Q: What are the two sequences?

A: The target is a DUF1963 domain-containing protein from Novosphingobium chloroacetimidivorans: MAIDWQKLPERGSALPFNGDQVLLAVPNRLASGRTDPDFPYELHLARWDDDEGMWATNETDDETDGILWLAAAAPTFWAEIDLPY

The starting design is a three-helix minibinder: NSDDEAIAELERLLASAREVVRRGVRELAKEASPEEALEILTDHAYVLTSIALDRVLRKVRGDDEQRRTLRAIADDAYDRIVAEVRDEIERNQ

Co-folded model of the target and the binder:
């Protein structure tokens, strides 16, 4: 079964989930702005943080030693994840 | 003061984002229709201005008024960049 990618809503629309952890697809962009055809996406596990207006990933930001945050607009698709339990 | 420093940093990052997007106009003129170029560059401008904003917002956590001001600055910059891109694409036809 392939991952069921859903397109994220346009800016200003309600997000389609309850703040649970989701899989995000963030486009890898060339200097032109076009998506890299060989490596089109970077994948992240993250949850939406209403207070910050950003995605909180499970990763550490090397620059701050804190949470690696993704901008609201950075991902273009999301998918639900089924935990193994 | 720290308020002025945050705004100055955001303006610098937004100017850099503007230059990246404008370079994209020149790159895409070689290979994309005006409609495709506008779509790609509008989306790219949104992402780049959002990244610029988020970098500054992480430094001013807990100051809701300043955060709202910074968001307004970034939104205005996005709108201006898109208008410039649209105008430049139309002139290149």
């Amino acid at each position: 079964m392939a991952i069921d990618w859903q397109k994220l809503p346009e800016r200003g629309s309600a997000l389609p989930f309850n703040g649970d952890q989701v899989l995000l697809a963030v486009p890898n962009r060339l200097a032109s702005g076009r998506t890299d055809p060989d490596f089109p996406y970077e994948l992240h596990l993250a949850r939406w943080d209403d207070d910050e207006g950003m995605w909180a990933t499970n990763e550490t930001d090397d620059e701050t030693d804190g949470i690696l945050w993704l901008a609201a607009a950075a991902p273009t698709f999301w998918a639900e994840i089924d935990l193994p339990y | 003061n720290s308020d002025d420093e945050a705004i100055a940093e955001l303006e610098r990052l937004l100017a850099s984002a503007r230059e990246v997007v404008r370079r994209g106009v020149r790159e895409l003129a070689k290979e994309a229709s005006p409609e495709e170029a506008l779509e790609i560059l509008t989306d790219h401008a949104y992402v780049l201005t959002s990244i610029a904003l988020d970098r500054v917002l992480r430094k001013v956590r807990g100051d809701d008024e300043q955060r709202r001001t910074l968001r307004a600055i970034a939104d205005d910059a996005y709108d201006r960049i898109v208008a410039e891109v649209r105008d430049e694409i139309e002139r290149n036809q």

Q: Where does it sit?

A: Mostly on target loops: Arg11, the stretch from Arg29 to Arg34, Glu52, and the region from Trp69 to Ala73, along with Met54 on a strand. All structures and binding effects here are computed, not measured.

Q: The first candidate changes the binder's arginine 23 to lysine, histidine 44 to methionine and aspartate 54 to glutamate. What happens?

A: Arg23 grazes the target's Ala31, His44 lies against Arg29 and Gly33, and Asp54 meets Met54 and Ala71. Predicted binding is weaker. No reliable pose emerges, and no single swap can be blamed.

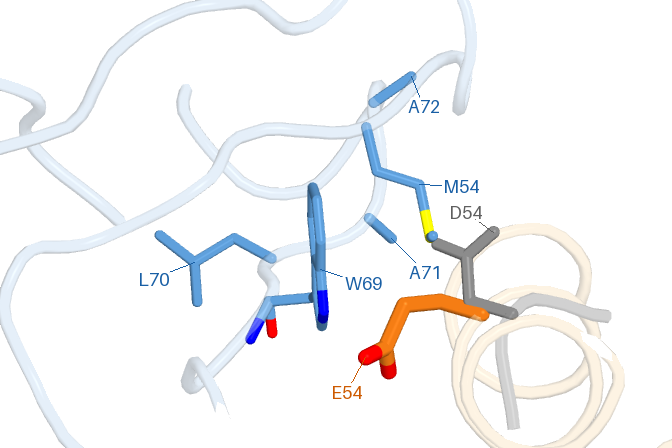
Aspartate 54 to glutamate near the target's Met54 and Ala71, with the old side chain gray, the new one orange and target residues blue. The close-ups each come from a single predicted structure, whose polar contacts are dashed; the text follows the consensus of the predictions, so the two can differ.

Q: What about arginine 58 to isoleucine, in helix 2?

A: Arg58 forms a salt bridge with the target's Asp61 and rests on Trp69. Predicted affinity rises, and this becomes the working design. Ile58 packs against the target's Met54 and Trp69, so nonpolar contact probably outweighs the lost charge pair.

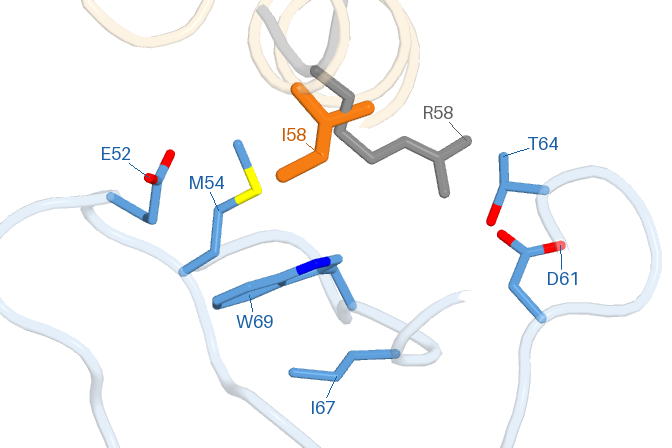
Arginine 58 to isoleucine, with the target's Met54, Asp61 and Trp69.

Q: And glutamate 27 to serine, in helix 1?

A: Glu27 only brushes the target's Ser32. The swap is predicted to destabilize the complex. Ser27 sits against Ser32, while the binder's Arg23 loses a contact with Ala31, but with gains elsewhere the contacts give no clear explanation.

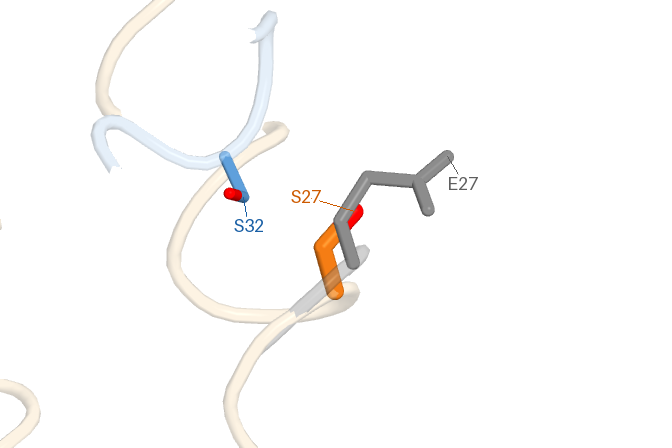
Glutamate 27 to serine beside the target's Ser32.

Q: Isoleucine 40 to methionine?

A: Ile40, in helix 2, touches the target's Gly33 and Arg34. Predicted binding is much stronger, so Met40 joins the working design. It packs on Arg34, and the binder's Leu41 now reaches Ser32, though Asp43 loses its salt bridge to the target's Arg29. A flexible, unbranched side chain may let this loop settle better.

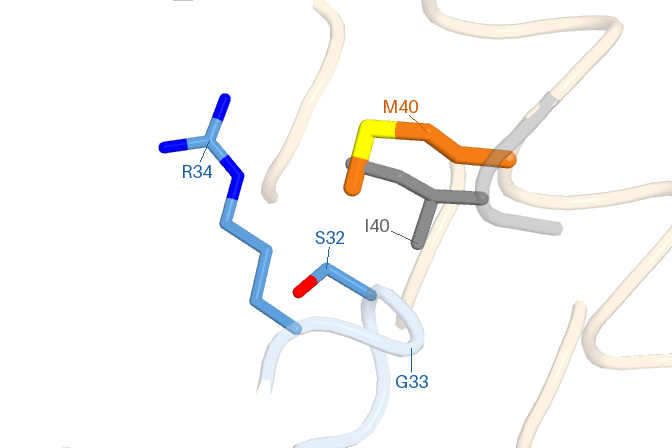
Isoleucine 40 to methionine, with the target's Ser32, Gly33 and Arg34.

Q: How does isoleucine 51 to aspartate fare?

A: Ile51, further along helix 2, rests on the target's Ala71. Predicted affinity falls sharply. Asp51 still touches Ala71, and a charge against that nonpolar surface may be costly in this setting.

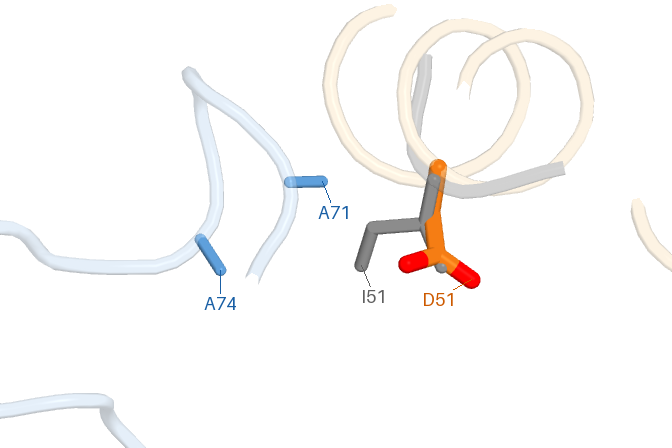
Isoleucine 51 to aspartate near the target's Ala71 and Ala74.

Q: And aspartate 54 to valine?

A: Asp54 contacts the target's Met54 and Ala71 and hydrogen-bonds to the backbone of Ala72. The swap is predicted to destabilize the complex greatly, leaving no dependable pose. Valine cannot make that bond, which may matter with these neighbors.

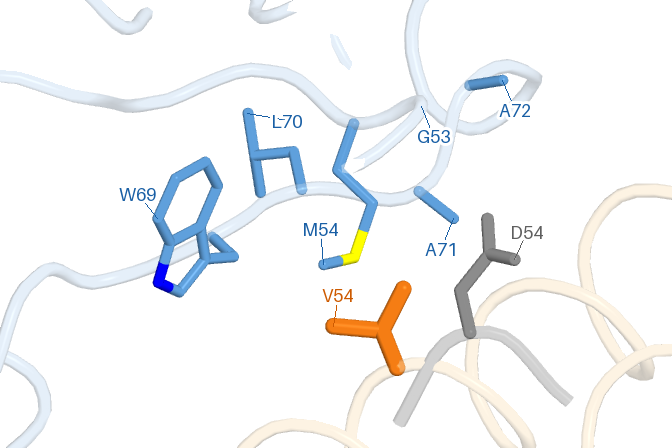
Aspartate 54 to valine, with the target's Met54, Ala71 and Ala72.

Q: Arginine 23 to glycine?

A: Arg23, in helix 1, leans on the target's Ala31. Predicted binding is weaker. Gly23 hardly reaches Ala31, and glycine also tends to loosen helices.

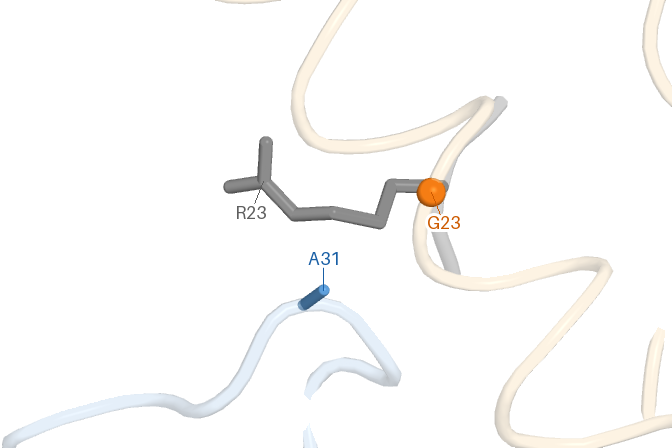
Arginine 23 to glycine beside the target's Ala31.

Q: What does arginine 67 to glutamate do?

A: Arg67, in helix 3, makes a salt bridge with the target's Glu52. Predicted affinity falls steeply. The pose becomes uncertain, plausibly because attraction turns into repulsion.

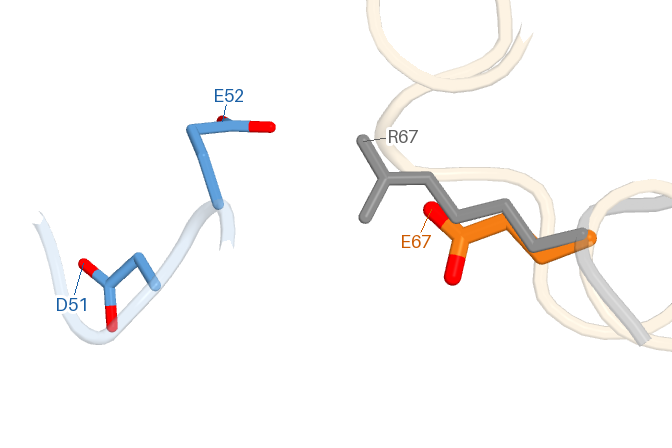
Arginine 67 to glutamate, overlaid on the earlier pose, near the target's Asp51 and Glu52.

Q: What about valine 20 to alanine, glutamate 31 to valine and valine 47 to aspartate together?

A: Val20 packs against the target's Ala31, Glu31 pairs with Arg34, and Val47 skims Arg29 and Ala73. Predicted binding is far weaker, with no trustworthy pose. Lost packing, a lost salt bridge or the new charge could each contribute.

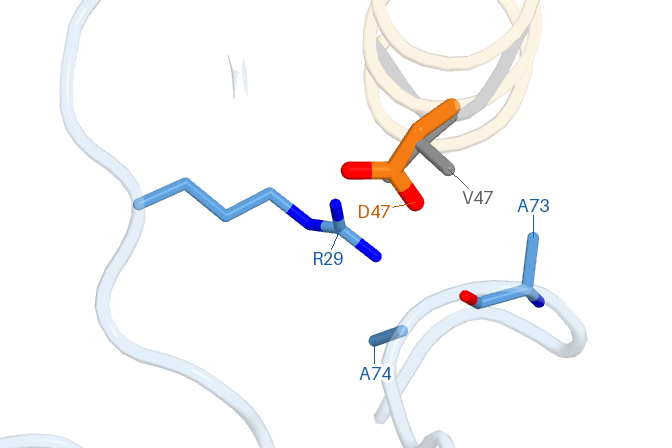
Valine 47 to aspartate, overlaid on the earlier pose, near the target's Arg29 and Ala73.

Q: Glutamate 36 to tyrosine?

A: Glu36, early in helix 2, also pairs with the target's Arg34. This is predicted to destabilize the complex severely. No convincing pose remains, suggesting that Arg34 needs this acidic partner.

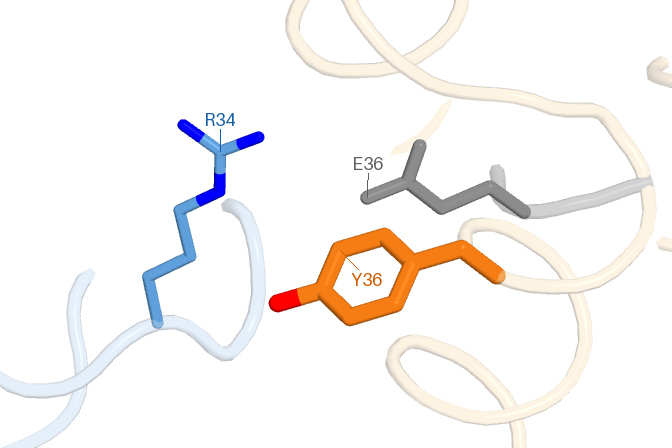
Glutamate 36 to tyrosine beside the target's Arg34.

Q: Next come arginine 23 to proline, leucine 41 to isoleucine and isoleucine 51 to phenylalanine.

A: The old residues touch the target's Ala31, Ser32 and Ala71, respectively. Predicted affinity falls a long way, and the binder cannot be placed reliably. Proline may disrupt helix 1, though its effect is not isolated.

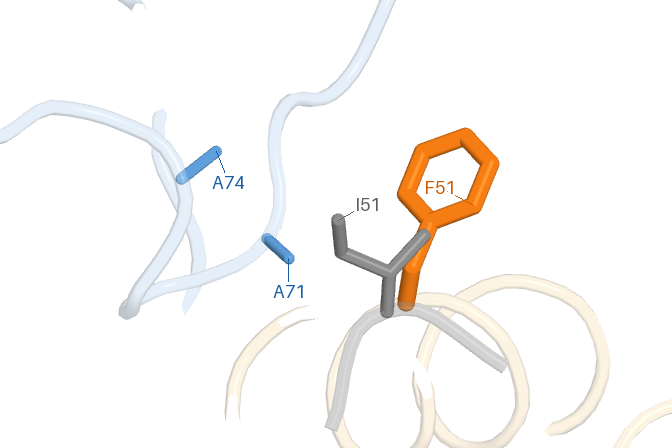
Isoleucine 51 to phenylalanine near the target's Ala71 and Ala74.

Q: And isoleucine 51 to aspartate, aspartate 54 to valine and isoleucine 58 to alanine?

A: Ile51 touches the target's Ala71; Asp54 contacts Met54, Ala71 and the Ala72 backbone; Ile58 covers Glu52, Met54 and Trp69. Predicted binding is stronger, and all three enter the working design. Val54 nestles against the target's Met54, Trp69, Leu70 and Ala71, while Asp51 and Ala58 make only glancing contact. The binder's Lys59 gains a salt bridge to Glu63.

Two of these swaps were predicted to hurt badly alone, so context matters. Perhaps the smaller Ala58 lets valine reach the nonpolar patch, but no swap can take sole credit.

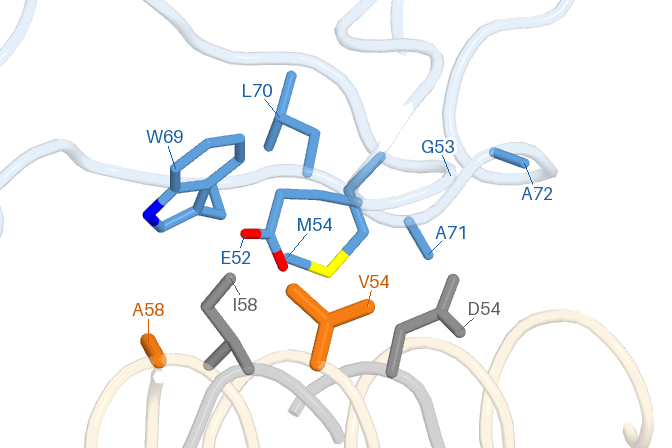
Aspartate 54 to valine and isoleucine 58 to alanine, with the target's Met54, Trp69, Leu70 and Ala71.

Q: What about methionine 40 to isoleucine, histidine 44 to arginine and aspartate 79 to asparagine?

A: Met40 rests on the target's Arg34. His44 packs against Arg29 and hydrogen-bonds to the backbone of Ala31 and Gly33, while Asp79 has no lasting contact. Predicted affinity falls. Arg44 loses those bonds and brings positive charge near Arg29, and Ile40, touching Gly33 and Arg34 again, undoes an earlier gain. Either could be responsible.

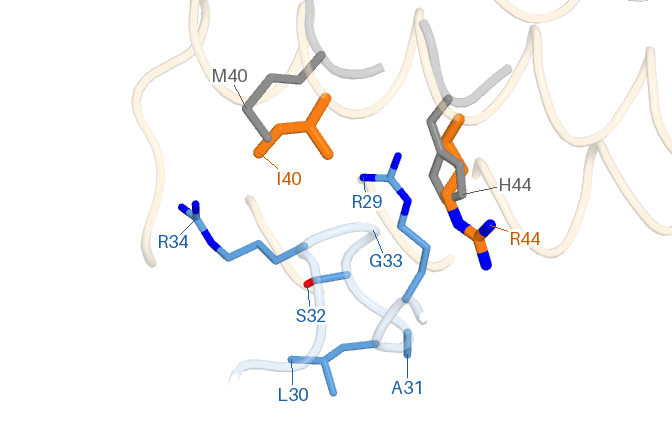
Histidine 44 to arginine and methionine 40 to isoleucine along the target's Arg29 to Arg34.

Q: Arginine 23 to tyrosine, leucine 41 to tryptophan and tyrosine 46 to glutamate?

A: Arg23 touches the target's Ala31, Leu41 meets Ser32, and Tyr46 lies against Arg11 and Ala73. Together they are predicted to destabilize the complex considerably. Glu46 pairs with Arg11 and Trp41 touches Ser32 and Gly33, but Tyr23 loses hold, and the binder's Val20, Met40 and His44 all lose contacts. Added bulk may displace the loop.

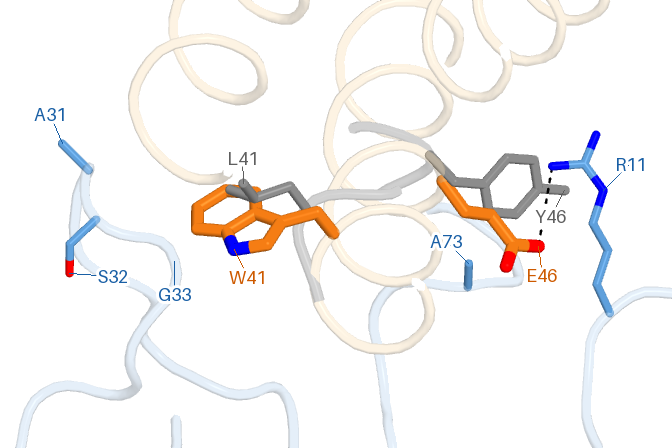
Tyrosine 46 to glutamate and leucine 41 to tryptophan, with the target's Arg11, Ser32 and Gly33.

Q: Glycine 24 to leucine?

A: Gly24, in helix 1, just brushes the target's Ala31 and Ser32. Predicted binding is much weaker. Leu24 touches Ser32, but the binder's Val20, Arg23 and Leu28 lose their contacts with that loop. Glycine probably leaves room for it to approach.

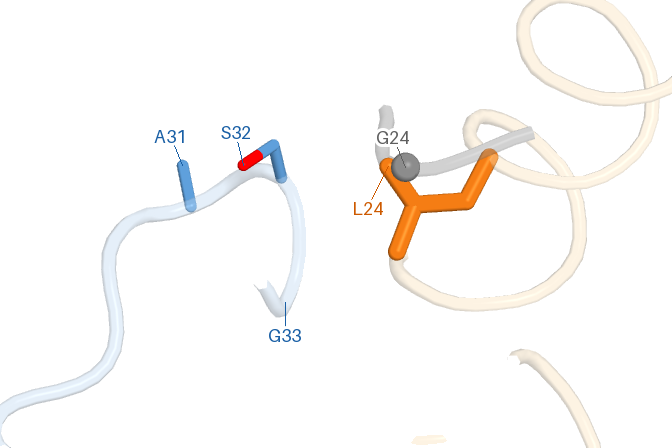
Glycine 24 to leucine beside the target's Ala31 and Ser32.

Q: And glutamate 27 to tyrosine, leucine 28 to serine and valine 47 to glutamine?

A: Glu27 grazes the target's Ala31 and Ser32, Leu28 packs on Ser32, and Val47 skims Arg29 and Ala73. Predicted affinity falls heavily. Tyr27 and Ser28 both touch Ser32, and Gln47 hydrogen-bonds to the target's Arg29 and Pro27 backbone. Yet the binder's Val20, Arg23 and Leu41 lose their packing, which the new bonds apparently cannot offset.

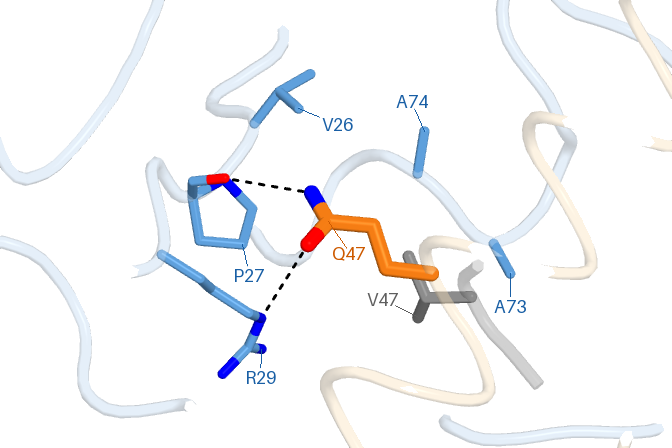
Valine 47 to glutamine near the target's Pro27 and Arg29.

Q: Which design comes out best?

A: The one carrying Met40, Asp51, Val54 and Ala58, with a confidently modelled interface and far stronger predicted binding than the start: NSDDEAIAELERLLASAREVVRRGVRELAKEASPEEALEMLTDHAYVLTSDALVRVLAKVRGDDEQRRTLRAIADDAYDRIVAEVRDEIERNQ

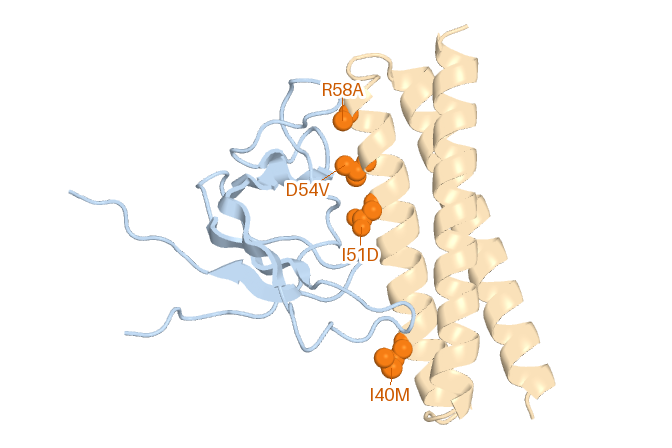
The final complex, with the target pale blue, the binder pale orange and changed side chains as orange spheres.

Q: What does this target want from a binder?

A: Around its loop from Arg29 to Arg34, the predictions favor a close fit: packing from the binder's Val20, Arg23, Leu28, Met40 and Leu41, backbone hydrogen bonds from His44, and space left by Gly24. They favor complementary charges, with Glu31 and Glu36 facing the target's Arg34, Arg67 facing Glu52, and Lys59 facing Glu63. The target's Met54 and Trp69 suit nonpolar contact, from Ile58 or from Val54 accompanied by Asp51 and Ala58.

The predictions argue against crowding the loop, placing like charges together, trading established packing for new polar contacts, and introducing Asp51 or Val54 alone.